# Reading a minibinder interface, mutation by mutation

Our target is a DUF3168 domain-containing protein from Sphingomonas, possibly just one domain of it.

Target: MTVVGTGGGTGAVRAAVLARLRAQVAVTRVFEGAAAKGTVPFLTLREWSAGDWGTKDRAGRELRIGVAVRDEGESGARAVALAAEAEAALLSLPSVSGWRVVTAVPVRNVLLNEGQTGRGTARWVVLVDVRVRIMEEA

Starting binder: NEEDETEEERERREREQIEEMMEDAPDMLQYILSEMRSGGSRSDLEFLIREFIIYLRRLIRAIREFLAR

Co-folded model of the target and the binder:
Amino acid sequence: MTVVGTGGGTGAVRAAVLARLRAQVAVTRVFEGAAAKGTVPFLTLREWSAGDWGTKDRAGRELRIGVAVRDEGESGARAVALAAEAEAALLSLPSVSGWRVVTAVPVRNVLLNEGQTGRGTARWVVLVDVRVRIMEEA
Amino acid sequence: NEEDETEEERERREREQIEEMMEDAPDMLQYILSEMRSGGSRSDLEFLIREFIIYLRRLIRAIREFLAR
């Protein structure tokens, strides 16, 4: 229920993104949205929005895609490595379902410490945002 | 760090992790089925199936390592 009615005709692209993340990022699970609990390390697709980015001749969309990689441990190094995998996966999306990827650029990649577990282990999150511009294929 | 963890605790954690990994499989299959039913392009299906195979390889490897102890 995390992305309701906002795909703007890009639902197939979103499905491709989820499949790619599940395949390419060595996390336990990939959740759609704000699932708060999972076996670390895990990834959530926390932001998906599509805005109009067309030319006069062809429909286009600008996608904002945000993921969070969550881990627990003495350092955030594993979360950082997994987030790099996620970023690479998002920046290399193939053309899908009549949409051609025109550009994909990183927007944000930030490591945060979000306190401790009940056992005193640090909680880490890496937020990765990318912007992907896609154009309708003829 | 797993230094304070007993062997029984480690085994339980690893089993639970594998069970959690398996939870992604139904959703990936559903996307493939949906694409087939909607008459999706061959290239879209090939992409989805390829990604599912890669995911399965990770899952199978984790299961094999767990069972080899």
């Amino acid at each position: 229920m995390t992305v309701v009615g906002t795909g703007g005709g890009t639902g197939a692209v979103r499905a491709a993104v989820l499949a790619r993340l599940r395949a390419q990022v060595a996390v336990t699970r990939v959740f759609e949205g704000a699932a708060a609990k999972g076996t670390v390390p895990f990834l959530t697709l926390r932001e998906w929005s599509a805005g109009d980015w067309g030319t006069k001749d062809r429909a286009g969309r600008e996608l904002r895609i945000g993921v969070a990689v969550r881990d627990e441990g003495e350092s955030g190094a594993r979360a950082v490595a997994l987030a790099a995998e996620a970023e690479a996966a998002l920046l290399s999306l193939p053309s899908v379902s009549g949409w051609r990827v025109v550009t994909a650029v990183p927007v944000r990649n930030v490591l945060l410490n979000e306190g401790q577990t009940g056992r005193g282990t640090a909680r880490w999150v890496v937020l990765v945002d990318v912007r992907v511009r896609i154009m309708e294929e003829a | 760090n797993e230094e304070d963890e007993t062997e029984e605790e480690r085994e339980r954690r690893e089993r639970e992790q594998i069970e959690e990994m398996m939870e992604d499989a139904p959703d990936m299959l559903q996307y493939i089925l949906s694409e087939m039913r909607s008459g999706g392009s061959r290239s879209d299906l090939e992409f989805l199936i390829r990604e599912f195979i890669i995911y399965l390889r990770r899952l199978i490897r984790a299961i094999r390592e767990f069972l080899a102890r």

The structures are computed rather than measured, and every statement about binding is a prediction drawn from them.

## Glu51 to Ala, Tyr55 to Phe

We begin on the binder's second helix with Glu51 to Ala and Tyr55 to Phe, and predicted affinity is much lower. Glu51 makes a salt bridge with target Arg20 and a hydrogen bond to Gln24, while Tyr55 leans on target Arg22. Alanine can make neither bond, a plausible cause, but this mutant cannot be placed reliably.

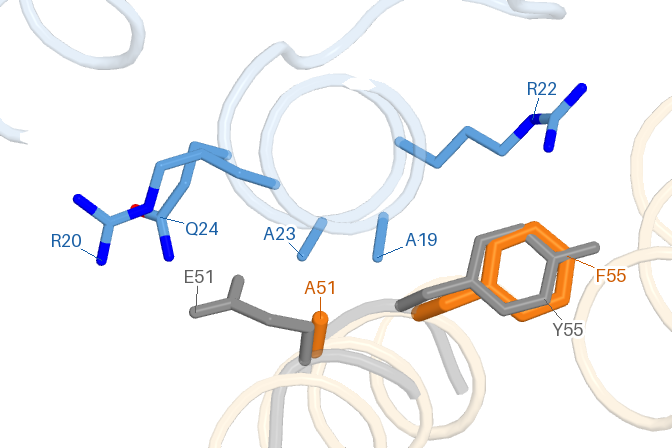
Ala51 and Phe55 (orange) and the old side chains (gray), overlaid on the earlier pose near target Arg20, Arg22 and Gln24 (blue). In every panel, a dashed line is a polar contact in that particular model; some don't hold up in repeat predictions, and the text doesn't count them.

## Asp44 to Phe

Asp44 to Phe, on the same helix, brings a predicted gain. The aspartate hydrogen-bonds to target Ser97. The ring gives that up, stays against Val96 and Ser97, and reaches the target's Ala12 and Ala16, so this mostly nonpolar patch seems to prefer a hydrophobic partner. This mutant becomes the running best.

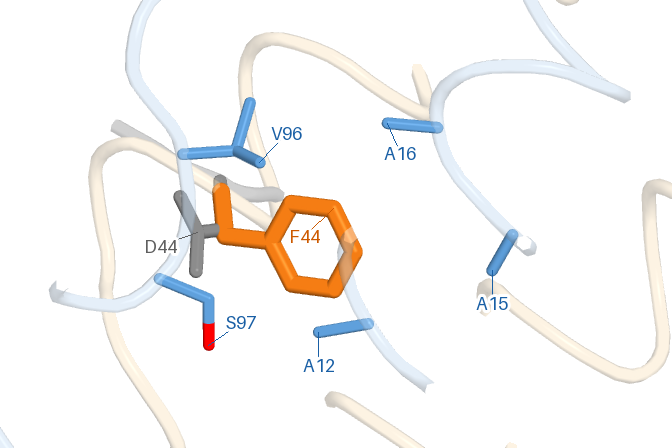
Asp44 to Phe beside target Ala12, Ala16, Val96 and Ser97.

## Glu20 to Asp, Asp24 to Asn

On the first helix, Glu20 to Asp with Asp24 to Asn improves predicted binding. Position 20 trades its salt bridge with target Arg29 for hydrogen bonds to Thr39. Position 24 loses its bridge to target Arg22, but now bonds to the backbone of Thr28 as well as Val30, probably because an amide can both donate and accept. Either mutation could be responsible, and we keep both.

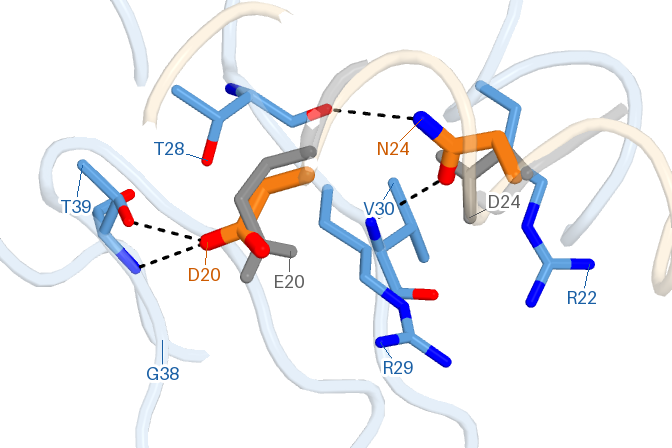
Glu20 to Asp and Asp24 to Asn near target Thr28, Val30 and Thr39.

## Met28 to Tyr

Met28 to Tyr causes a large predicted loss. The flexible methionine rests against target Arg22, where a rigid ring may not fit, though the mutant gives no trustworthy pose to check.

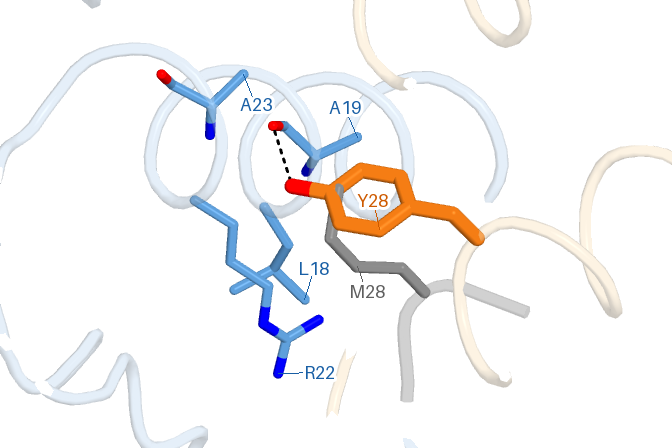
Met28 to Tyr near target Leu18, Ala19 and Arg22.

## Asn1 to Asp, Tyr31 to Lys

With Asn1 to Asp and Tyr31 to Lys, predicted binding is much weaker. The binder's first residue hardly meets the target either way. Tyr31 covers target Ala15 and Leu18 and hydrogen-bonds to Glu32, whereas lysine keeps only Ala15. Its positive charge may also be unwelcome near the target's Arg14 and Arg22.

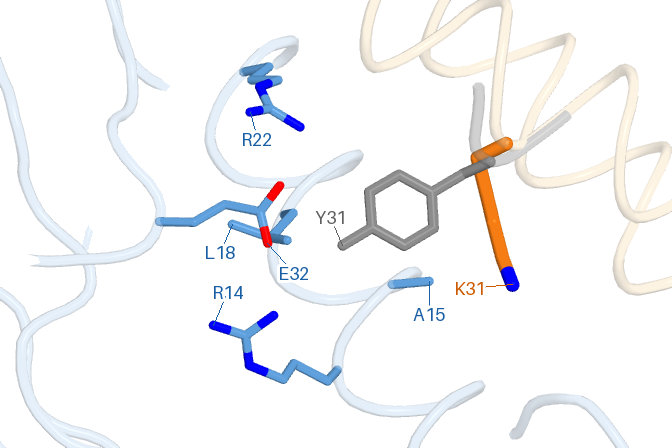
Tyr31 to Lys among target Arg14, Ala15, Leu18, Arg22 and Glu32.

## Phe47 to Leu, Arg58 to Phe

Combine Phe47 to Leu with Arg58 to Phe, and predicted affinity is far lower. Phe47 lies against target Ala16 and Pro94, and Arg58 hydrogen-bonds to the backbone of target Arg22 and Val27, which a phenyl ring cannot do. With no dependable pose, we cannot divide the blame.

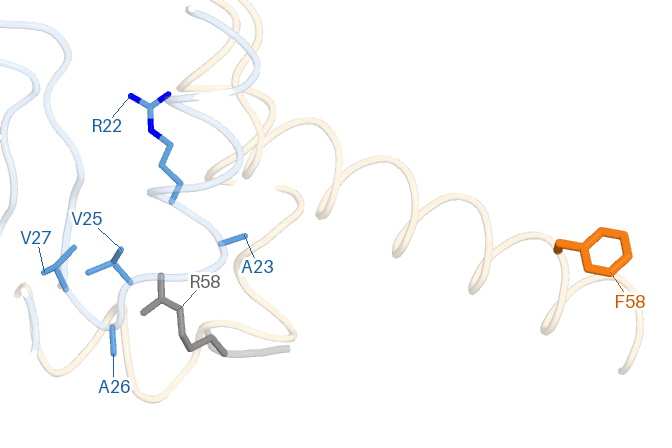
Arg58 to Phe, overlaid on the earlier pose near target Arg22, Ala26 and Val27.

## Gln17 to Met, Asp27 to Asn

Gln17 to Met plus Asp27 to Asn sharply reduces predicted binding. Methionine keeps contact with target Thr28 but loses the hydrogen bond to the Val40 backbone. Neutral Asn27 gives up the salt bridges to target Arg22 and Arg29. The pose shifts, and binder Asp20 leaves target Thr39, suggesting that one or both mutations remove an anchor.

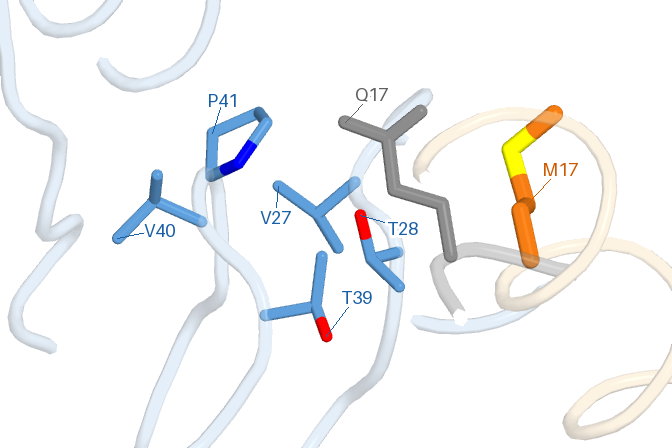
Gln17 to Met near target Thr28, Thr39 and Val40.

## Asp20 to Glu, Asp27 to Glu

Lengthening two acids, Asp20 to Glu and Asp27 to Glu, leaves predicted binding about the same. Glu20 swaps the hydrogen bonds to target Thr39 for a bridge to Arg29, and Glu27 keeps both arginine bridges. Here charge seems to matter more than length. The running best stands.

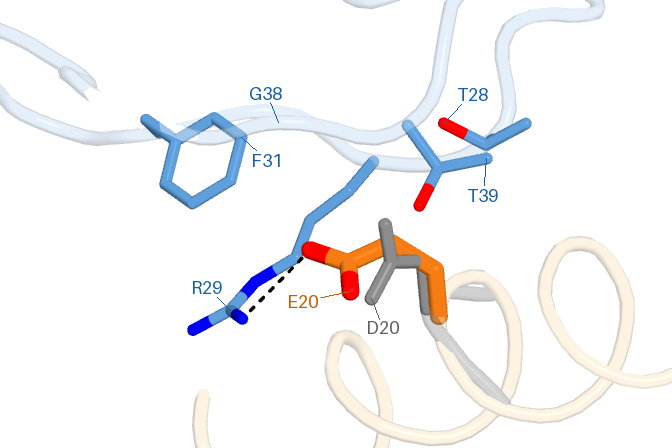
Asp20 to Glu near target Thr28, Arg29 and Thr39.

## Gln17 to Tyr, Arg58 to Phe

Gln17 to Tyr with Arg58 to Phe gives a steep predicted loss. Both original side chains hydrogen-bond to target backbone, Gln17 at Val40 and Arg58 at Arg22 and Val27. Rings probably cannot reproduce those bonds, though the mutant's placement is too uncertain to tell.

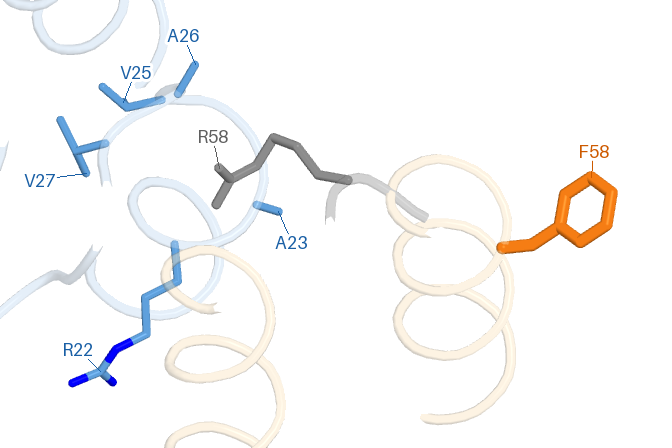
Arg58 to Phe, overlaid on the earlier pose beside target Arg22, Val25 and Val27.

## Glu51 to Met, Tyr55 to Lys

For Glu51 to Met and Tyr55 to Lys, predicted affinity is much lower, and no convincing complex emerges. Tyr55 only grazes the target in the running best, so suspicion falls on the lost acid facing target Arg20. A lysine near target Arg22 could also hurt.

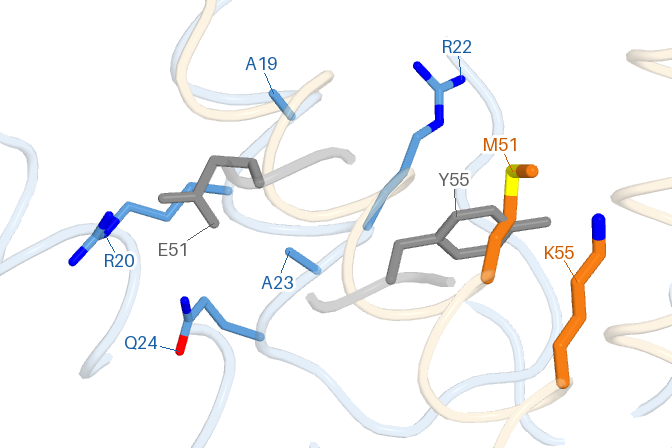
Glu51 to Met and Tyr55 to Lys, overlaid on the earlier pose near target Arg20, Arg22 and Gln24.

## Asn24 to Met, Leu48 to Tyr

Predicted binding is far weaker with Asn24 to Met and Leu48 to Tyr. Methionine forfeits the backbone bonds to target Thr28 and Val30, touching only Arg22. Tyr48 gains a bond to the backbone of target Ala16, where leucine had little contact. Either that fails to compensate, or the ring's bulk is itself a problem.

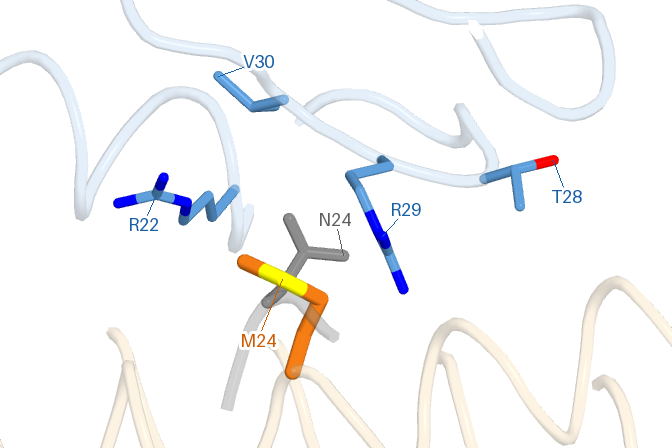
Asn24 to Met near target Arg22, Thr28, Arg29 and Val30.

## Glu16 to Asn, Phe44 to Leu

Glu16 to Asn and Phe44 to Leu leave predicted affinity essentially unchanged. Asn16 settles more closely against target Thr39, while Leu44 retains only target Ala12 from the ring's contacts. A smaller hydrophobic residue may suffice, unless Asn16 masks a cost. Neither is carried forward.

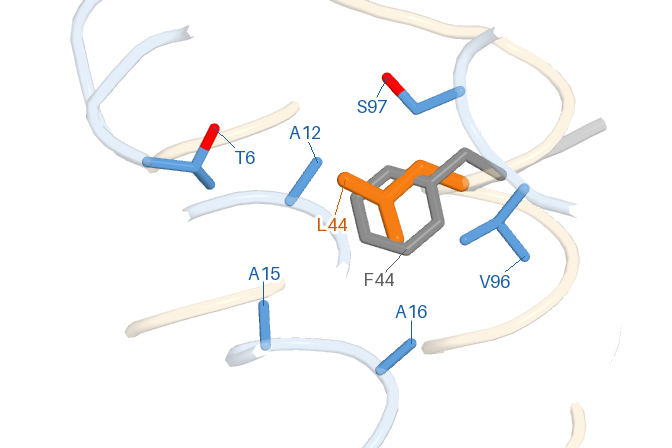
Phe44 to Leu near target Ala12, Ala16, Val96 and Ser97.

## Asp27 to Glu, Leu48 to Ile

Asp27 to Glu, now with Leu48 to Ile, reduces predicted binding. Glu27 keeps its bridge to target Arg22, loses Arg29 and approaches the like-charged Glu32. Position 48 stays marginal. Since Glu27 was tolerated earlier, the branched isoleucine or the combination may be responsible.

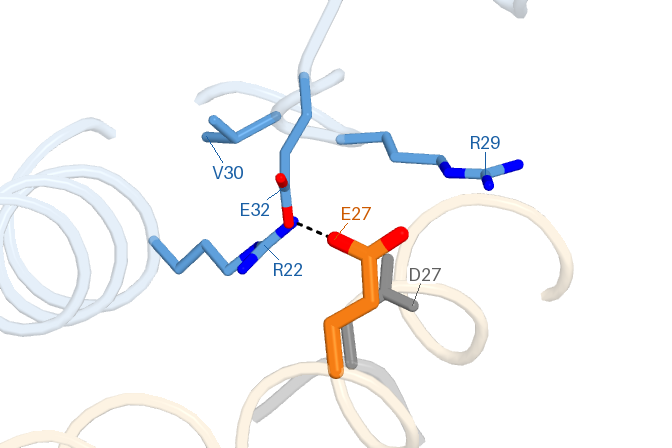
Asp27 to Glu among target Arg22, Arg29 and Glu32.

## Glu16 to Ala, Ala62 to Arg

With Glu16 to Ala and Ala62 to Arg, predicted affinity is higher. Position 16 only brushes target Thr39, and position 62 has no lasting contact, before or after. Binder Met21 gains a backbone hydrogen bond to target Thr28, but so it did in mutants that fared no better, and the contacts leave this result unexplained. Both mutations join the running best.

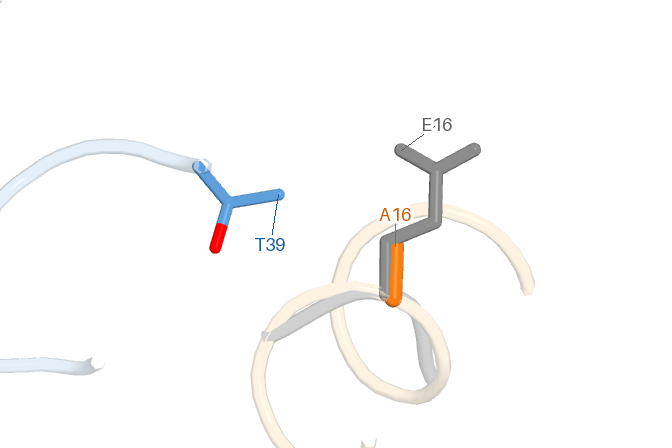
Glu16 to Ala beside target Thr39.

## Tyr31 to Thr

Tyr31 to Thr makes little difference to predicted binding. Threonine just skims target Ala15, giving up Leu18 and the bond to Glu32. So the ring looks dispensable, and the earlier loss with lysine more likely reflects its charge or the accompanying Asp1. The running best keeps tyrosine.

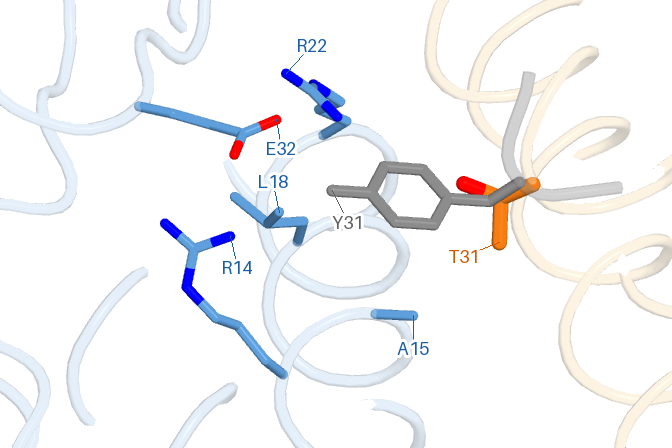
Tyr31 to Thr near target Ala15, Leu18 and Glu32.

## Met21 to Gln, Arg58 to Tyr

A large predicted loss follows Met21 to Gln and Arg58 to Tyr, with no reliable pose. Met21 rests on target Thr28, and Arg58 now bonds to the backbone of target Arg22, Val25 and Val27. A single hydroxyl is unlikely to replace arginine's fan of hydrogen-bond donors.

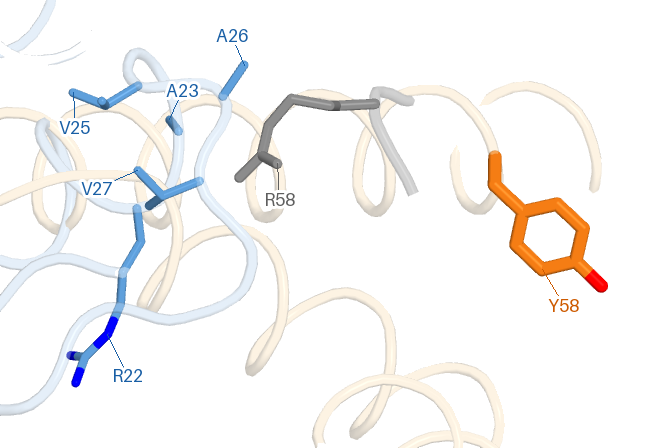
Arg58 to Tyr, overlaid on the earlier pose near target Arg22, Val25 and Val27.

## Phe47 to Gln, Arg50 to Phe

Phe47 to Gln with Arg50 to Phe makes predicted binding much weaker, and the binder's position is uncertain. Removing Arg50 should ease repulsion from target Arg20, so the likelier cause is losing the ring against target Ala16 and Pro94.

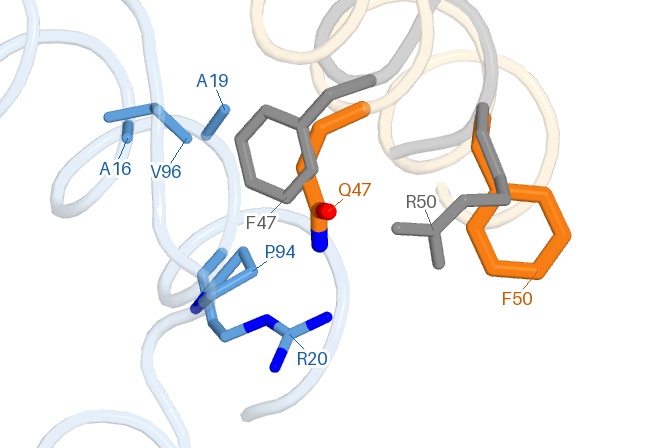
Phe47 to Gln and Arg50 to Phe, overlaid on the earlier pose near target Ala16, Arg20 and Pro94.

## What this target wants

The best design carries Glu16 to Ala, Glu20 to Asp, Asp24 to Asn, Asp44 to Phe and Ala62 to Arg. Its predicted affinity is far higher than at the start, and its interface is confidently modeled.

Final binder: NEEDETEEERERRERAQIEDMMENAPDMLQYILSEMRSGGSRSFLEFLIREFIIYLRRLIRRIREFLAR

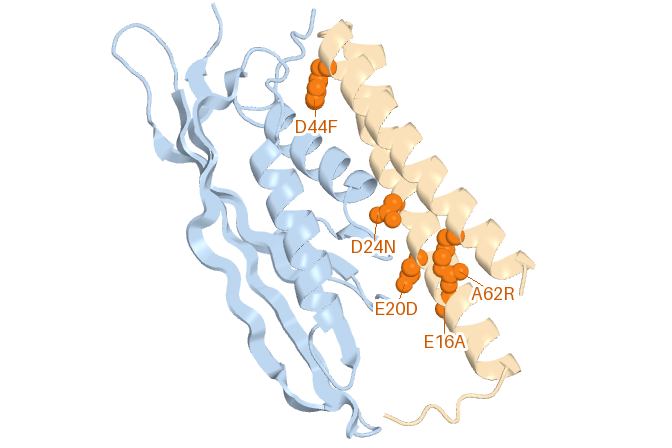
The final complex, with the target pale blue, the binder pale orange and the mutated side chains as orange spheres.

On the binder's first helix, the predictions favor amides at 17 and 24 to bond with target backbone, acids at 20 and 27 near target Thr39, Arg22 and Arg29, and methionine at 28. Position 31 accepts tyrosine or threonine.

On the second helix, they favor a hydrophobic residue at 44 and phenylalanine at 47 over the target's Ala12, Ala16, Pro94 and Val96. They also favor glutamate at 51 facing target Arg20, and arginine at 58 bonding to the backbone from target Arg22 to Val27.

Most of these preferences are inferred from paired mutations, so hold them with some caution. The predictions argue against tyrosine at 28, lysine at 31, neutralizing the acids at 27 and 51, and putting rings or nonpolar side chains where the binder hydrogen-bonds to the target's backbone at 17, 24 and 58.